The target is a bacterial pyridoxamine 5'-phosphate oxidase N-terminal domain-containing protein.

Target sequence: MTDIHAKALSLLNERFGKDSLISLATLDGKRPSVRIVNSYYENGSFYTITYSQSNKIKEIHNNPEVALCGEWFSGHGFAEDLGYILDSKNMNLMSKLTDVFSSWYHNGHIDETDPNTCLLQIKLTDCVLFSNGTKYEIDF

Starting nanobody, numbered sequentially along the chain: EVQLVESGGGLVQPGRSLTLSCAASGFTVSSRLMGWYRQAPGKQRELVAAIKSKGTFYADSVKGRFTISRDNAKNSIYLQMNSLRPEDTALYYCAAMPTKGTFNYWGQGTQVTVSS

Computed backbone of the complex, before any changes:
Amino acid sequence: MTDIHAKALSLLNERFGKDSLISLATLDGKRPSVRIVNSYYENGSFYTITYSQSNKIKEIHNNPEVALCGEWFSGHGFAEDLGYILDSKNMNLMSKLTDVFSSWYHNGHIDETDPNTCLLQIKLTDCVLFSNGTKYEIDF
Amino acid sequence: EVQLVESGGGLVQPGRSLTLSCAASGFTVSSRLMGWYRQAPGKQRELVAAIKSKGTFYADSVKGRFTISRDNAKNSIYLQMNSLRPEDTALYYCAAMPTKGTFNYWGQGTQVTVSS
């Protein structure tokens, strides 16, 4: 791992290792669809809490290839529906996410007893990040 | 200090009923996400039922047989288990999310054994 690569990962953590808004692009057949989601970046993945009957989840089930953009950042990845937030496999991540999203998570936004409340993981394959005029390119 | 103490487990015959209790201390159960999970030998822990405010969730394997409820005055939740089957045999855990996160706190568990 080079110093440049380590710097780029540090910048990703700094910018997105918190409650951050990103644009998530999915494919509806050949047509792209995009929406903003609250997200949290950790270890090469973005995480968001969403609804299993939403268009984004239906589109991801058909084609998991996605694109992302955010603050001086764009990237590609594969999205995976991790299922219901109360599934025991999701407990540790959900504990972290409810803390990260604490400004809005408990405001009635989320129905935690609805099994359609699901956790989405977006595993980056590559991204571009700009900082102070420097371009960083990262492959995962 | 947050504590969850389960009780009410035991050995029962198939077709019988059992009520599990979970007494909470260190936080109040009102309007909090609370739930019951179970773990059978050799299997992963699975969600059985959850409750928050007026919303409830039940796993398909227990729908119509089990009922989760909350008693705010006793600071407790319950799991009424009817028409018990050998497949319900497991260690049953109470779980709570008192302030932040999903389920962050677990009880020690109470054993339910359904056998002839």

Every structure here is modeled, and every verdict on binding is a prediction from those models rather than a measurement.

The first mutant changes the nanobody from F to Y at position 57 in CDR2, and from K to R at position 100 and G to D at position 101 in CDR3. It is a far poorer predicted binder than the start, which remains the running best. In the start, F57 rests on target Y84, T113 and P115, while K100 and G101 only graze the target around its D99. The mutant cannot be placed reliably. An aspartate near target D99 might be repelled, but the three mutations are not separated here.

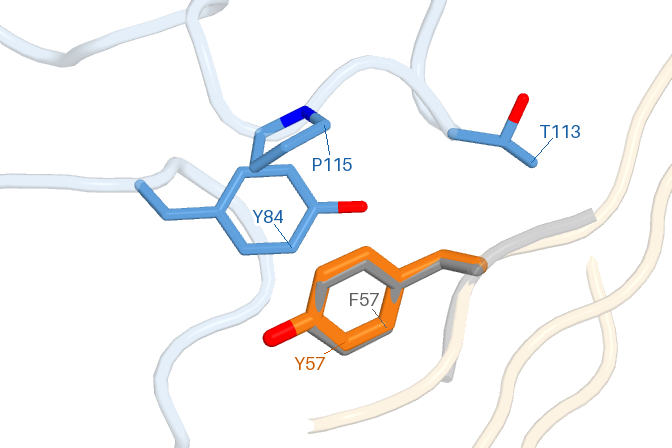
F to Y at position 57, with the old side chain in gray, the new one in orange and target Y84, T113 and P115 in blue. Here and below, any dashes link polar atoms that lie close in one sampled model; the description keeps to bonds found in a majority of the models.

On its own, F to Y at position 57 leaves predicted binding about the same and is not kept. Either ring lies against target Y84, T113 and P115, so the added hydroxyl seems to matter little. This points to the CDR3 mutations as the likelier cause of the previous loss.

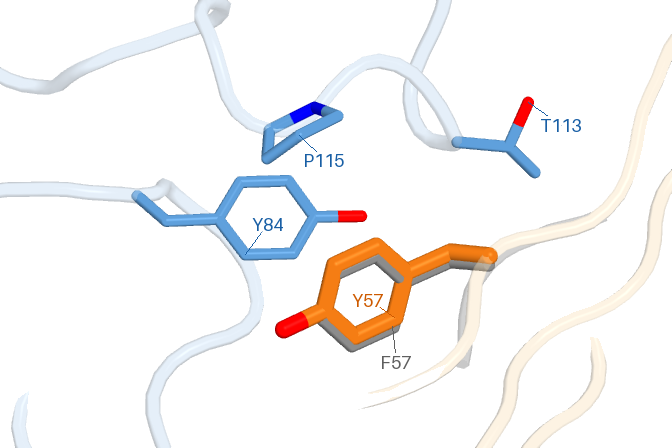
F to Y at position 57, beside target Y84, T113 and P115.

A mutant combining I to T at position 51, K to R at position 52 and G to L at position 101 underperforms badly in silico. In the running best's CDR2, I51 brushes target T113 and K52 forms a salt bridge with target E112. Arginine keeps the charge in a bulkier group, but the mutant has no dependable pose to show which mutation does the damage.

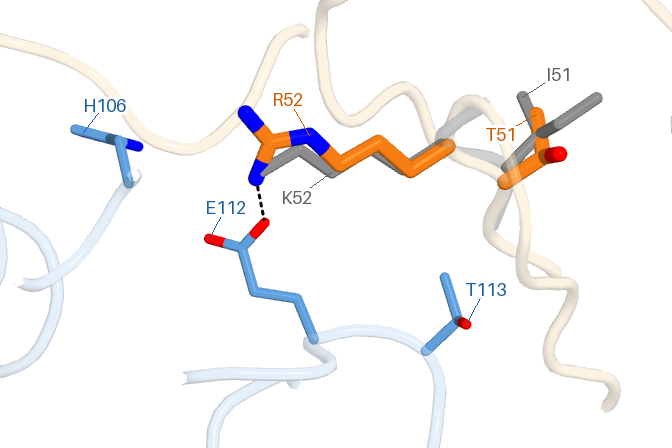
K to R at position 52 and I to T at position 51, with target H106, E112 and T113.

L to V at position 33, in CDR1, is predicted to impair binding severely. The leucine sits against target L86 and E112, and with valine no convincing complex emerges. In this background, the shorter side chain may fail to reach the hydrophobic target L86.

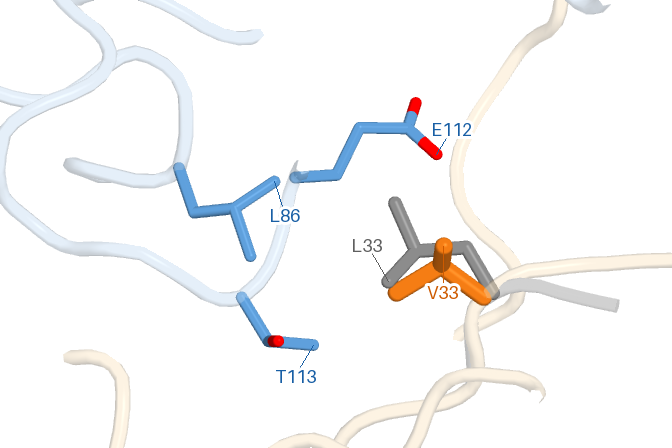
L to V at position 33, overlaid on the earlier design's pose, with target L86, E112 and T113.

F to V at position 103, in CDR3, gives a poorer predicted binder. The phenylalanine has no consistent contact with the target and the valine only skims target S95, so contacts do not explain the loss. One possibility is that a β-branched residue suits the loop's shape poorly.

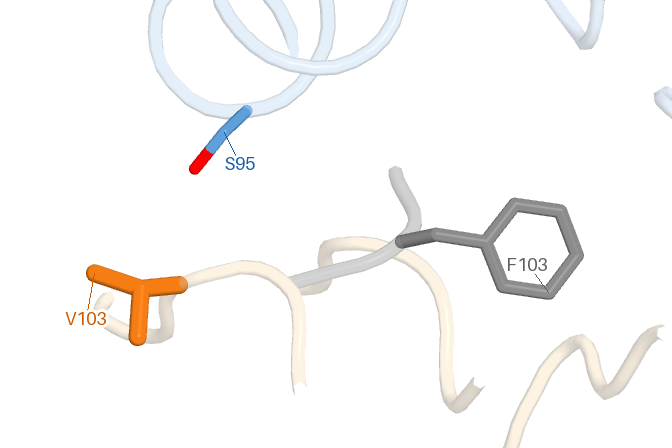
F to V at position 103 near target S95, with the old binder overlaid on the new pose.

Together, F to Y at position 57, K to R at position 100 and G to Y at position 101 underperform the running best in silico. Y57 keeps the ring's usual partners. R100 goes beyond the lysine's glancing contacts, lying against target S102 and H106 with a backbone hydrogen bond to the latter, while Y101 finds no lasting partner. Losing the glycine may outweigh the new contacts, though this mutant cannot establish that.

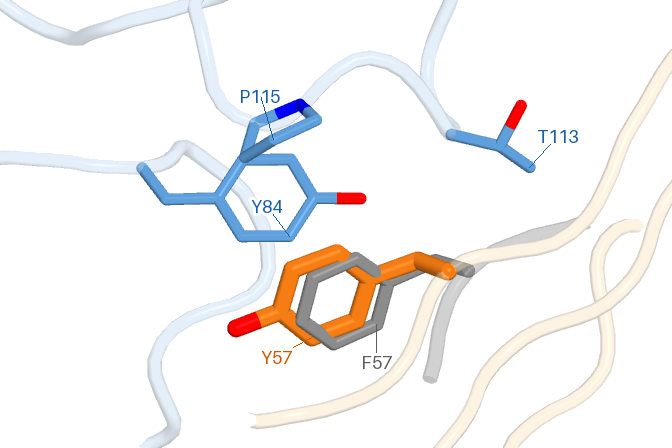
F to Y at position 57, shown against target Y84, T113 and P115.

With L to S at position 33, the nanobody is a far poorer predicted binder and has no trustworthy pose. A small, polar serine presumably cannot replace the leucine's packing against target L86 and E112.

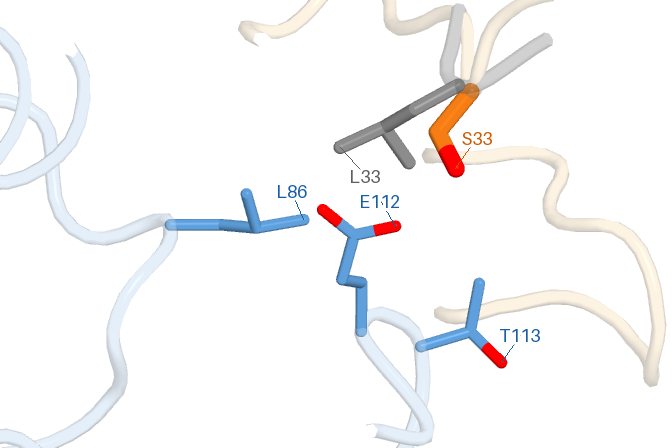
L to S at position 33, overlaid on the earlier design's pose, with target L86, E112 and T113.

G to T at position 101 is predicted to impair binding. The glycine's faint contact with target D99 disappears, and threonine makes no steady contact in its place. The loop may need glycine's small size or backbone freedom here, which would fit the losses of the mutants carrying D, L or Y at this position.

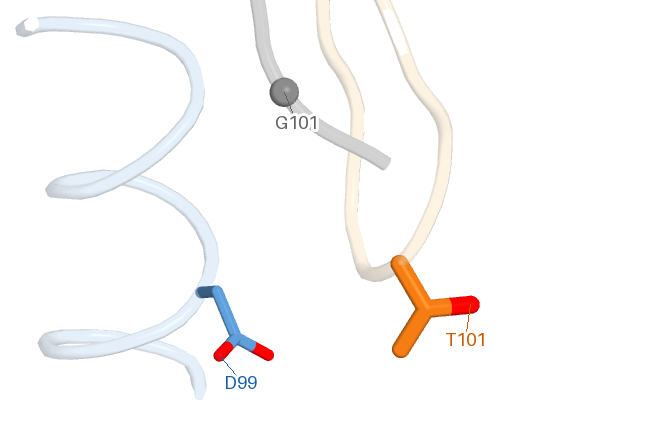
G to T at position 101 near target D99, with the old binder overlaid on the new pose.

The next mutant carries K to R at position 52, T to S at position 56 and T to E at position 102, and it underperforms by a wide margin in silico. In the start, still the running best, K52 pairs with target E112, while T56 and T102 lightly touch target T113 and S95, respectively. No reliable pose is found for the mutant. Both mutants with R52 fare badly, but neither isolates it.

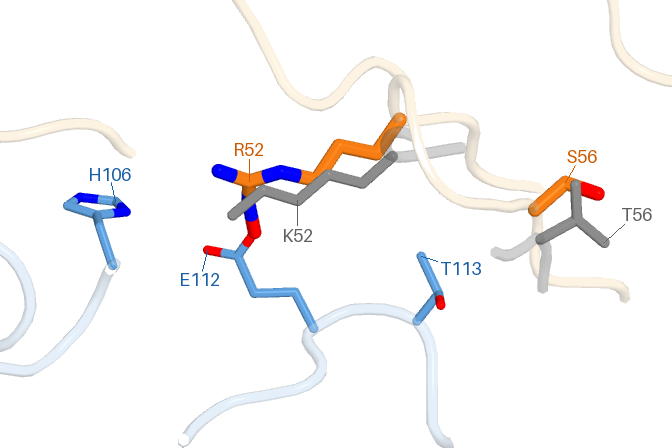
K to R at position 52 and T to S at position 56, with target H106, E112 and T113.

Combining L to V at position 33, K to G at position 52 and F to Y at position 57 yields a far better predicted binder, which becomes the running best. V33 gives up target L86, keeps target E112 and adds target T113. G52 loses the salt bridge and only grazes target T113, while Y57 holds the same partners as before. Nearby, binder K54 now meets target D111.

Since V33 alone is very harmful and Y57 alone is neutral, the gain appears to depend on G52, by itself or in combination. Removing the long lysine may let the target loop around E112 settle closer, where a valine is large enough to meet it.

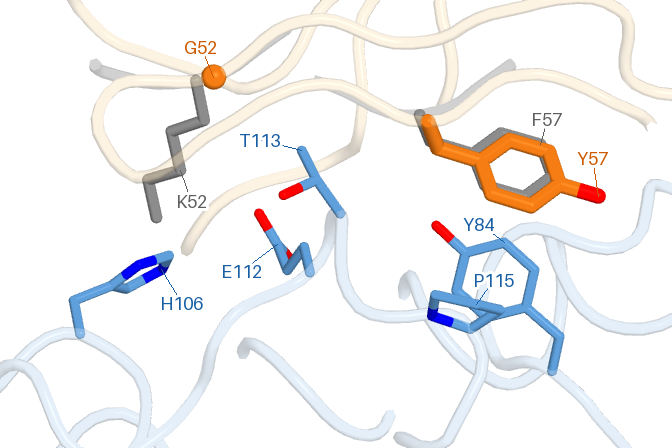
F to Y at position 57 and K to G at position 52, with target Y84, H106, E112, T113 and P115.

N to P at position 104, in CDR3, is predicted to improve binding and is carried forward. Proline stays against target M91 but gives up the asparagine's hydrogen bond to that residue's backbone. Binder P98 gains packing against target M91 and M94, as does binder K100 against target H106, while binder V33 and W106 lose target T113 and M91, respectively. Proline's rigid backbone may hold CDR3 in a shape that fits the target's helical methionines.

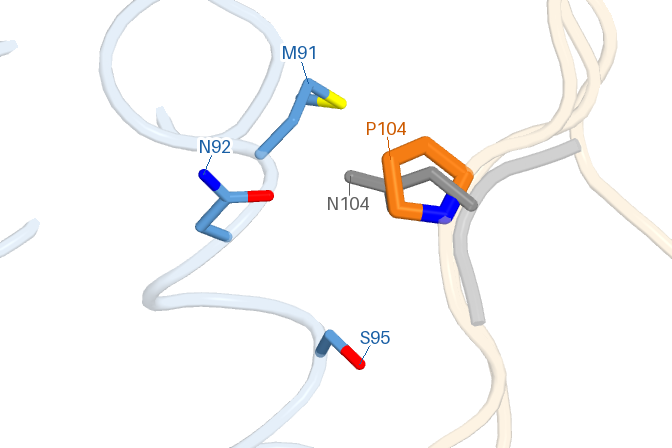
N to P at position 104, beside target M91, N92 and S95.

G to L at position 52 greatly underperforms the new running best in silico. Glycine makes only slight contact with target T113, and with leucine the complex cannot be modeled with confidence. A bulky side chain probably fills space that the target loop needs.

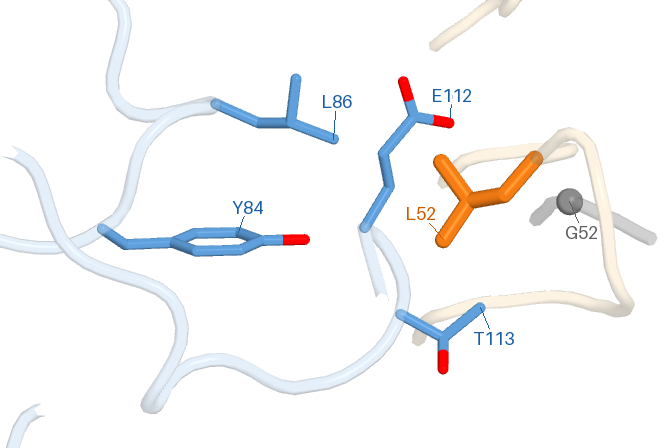
G to L at position 52, with target Y84, L86, E112 and T113.

V to F at position 33 makes a far poorer predicted binder. The ring keeps target E112 and reaches target L86, and binder Y37 and W106 pick up target M91. However, binder L47 loses target L86, and binder P98 comes away from target M91 and M94. The large ring seems to shift the interface, gaining some contacts at the expense of more useful ones.

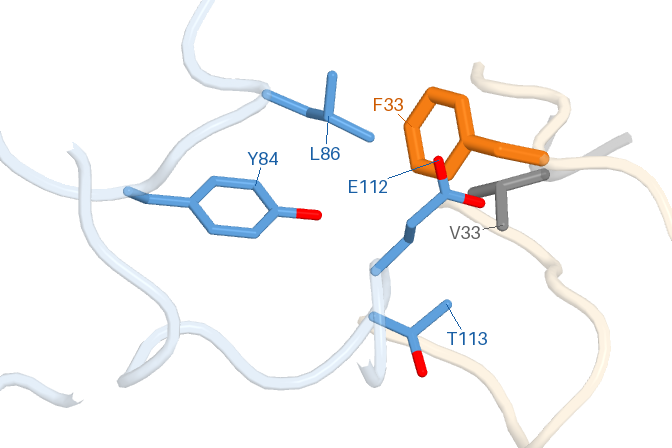
V to F at position 33, with target Y84, L86, E112 and T113.

The mutant with F to G at position 103 outperforms the running best in silico and replaces it. Where phenylalanine only brushes target S95, glycine forms a backbone hydrogen bond to it, and binder T102 loses its own bond to that serine. Binder V33 also regains target T113. Given the earlier loss with valine, the benefit plausibly comes from glycine's flexibility rather than simply from removing the ring.

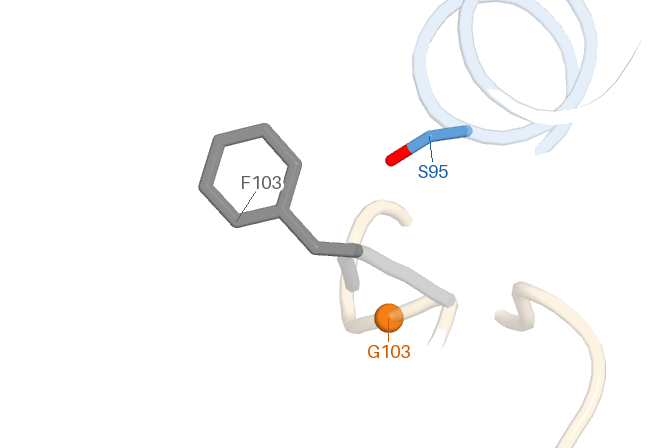
F to G at position 103, next to target S95.

Predicted binding is essentially unchanged by K to L at position 100, so the lysine stays. Both residues lie against target H106 and make a backbone hydrogen bond to it, and leucine adds another to target T98. These contacts seem to need the main chain and an aliphatic stretch more than a positive charge.

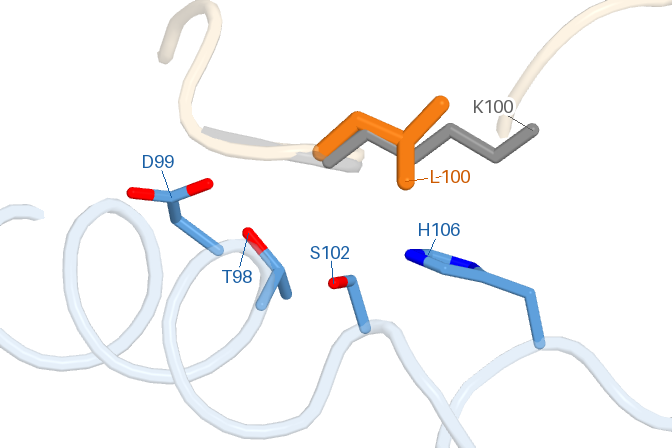
K to L at position 100, with target T98, D99, S102 and H106.

K to N at position 54, in CDR2, performs on a par with the running best in silico and is not adopted. The lysine hydrogen-bonds to the backbone of target G108 and rests on target G108 and D111, whereas asparagine only skims target I110, D111 and T113. The lysine's contacts therefore appear to contribute little overall.

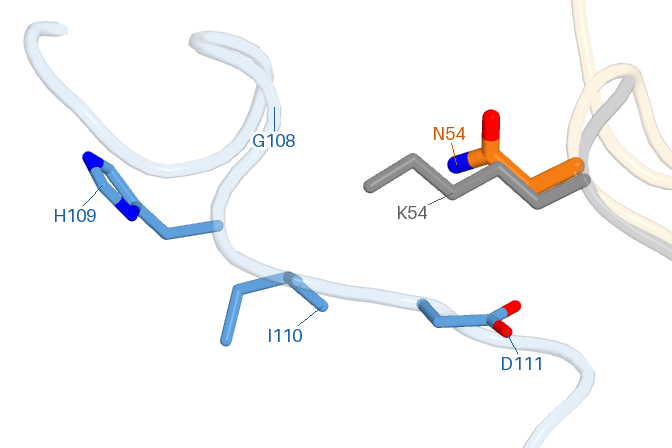
K to N at position 54, with target G108, H109, I110 and D111.

M to F at position 97, in CDR3, gives a comparable predicted binder, and the running best stands. Either hydrophobic side chain covers target L86 and M91. Binder Y37 gains target M91 and binder W106 gains target S88 and M91, while binder V33 loses target T113, a rearrangement with no clear net benefit.

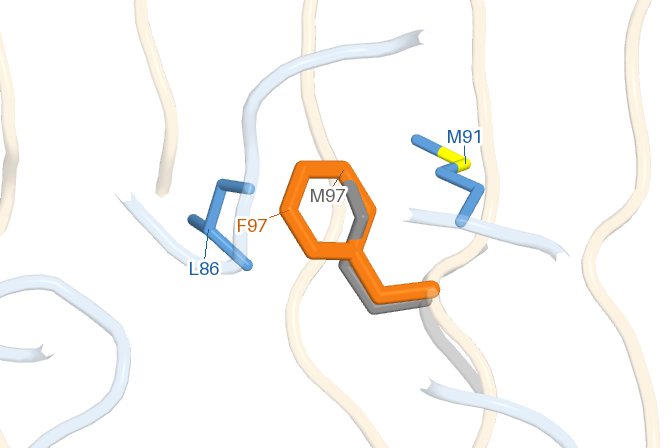
M to F at position 97, against target L86 and M91.

The best design overall carries L to V at position 33, K to G at position 52, F to Y at position 57, F to G at position 103 and N to P at position 104. It is a far better predicted binder than the start, and its interface is modeled with confidence.

Final sequence: EVQLVESGGGLVQPGRSLTLSCAASGFTVSSRVMGWYRQAPGKQRELVAAIGSKGTYYADSVKGRFTISRDNAKNSIYLQMNSLRPEDTALYYCAAMPTKGTGPYWGQGTQVTVSS

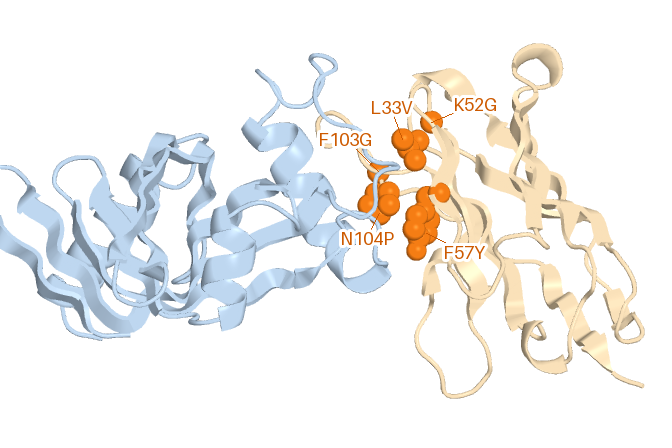
The whole final complex, with the target in pale blue, the binder in pale orange and the side chains that differ from the start as orange spheres.

Against this target, the predictions favor a binder that covers target Y84, L86 and M91 with hydrophobic side chains. Framework L47 and an aromatic ring at position 57, either F or Y, share target Y84, while M or F at position 97 spans target L86 and M91. Framework Y37 and R45 add hydrogen bonds at target L86 and S88, though no mutant tests the framework. Facing target E112 and T113, the preference is for V33 together with G52, even at the cost of a salt bridge.

In CDR3, the predictions favor P98 and P104 against target M91, and glycines at positions 101 and 103, which make backbone hydrogen bonds to target T98 and S95. Binder positions 54 and 100 each tolerate the uncharged replacement tried. The choices to avoid are a bulky residue at position 52, serine or phenylalanine at position 33, valine at position 33 while K52 remains, valine at position 103, and replacing the glycine at position 101.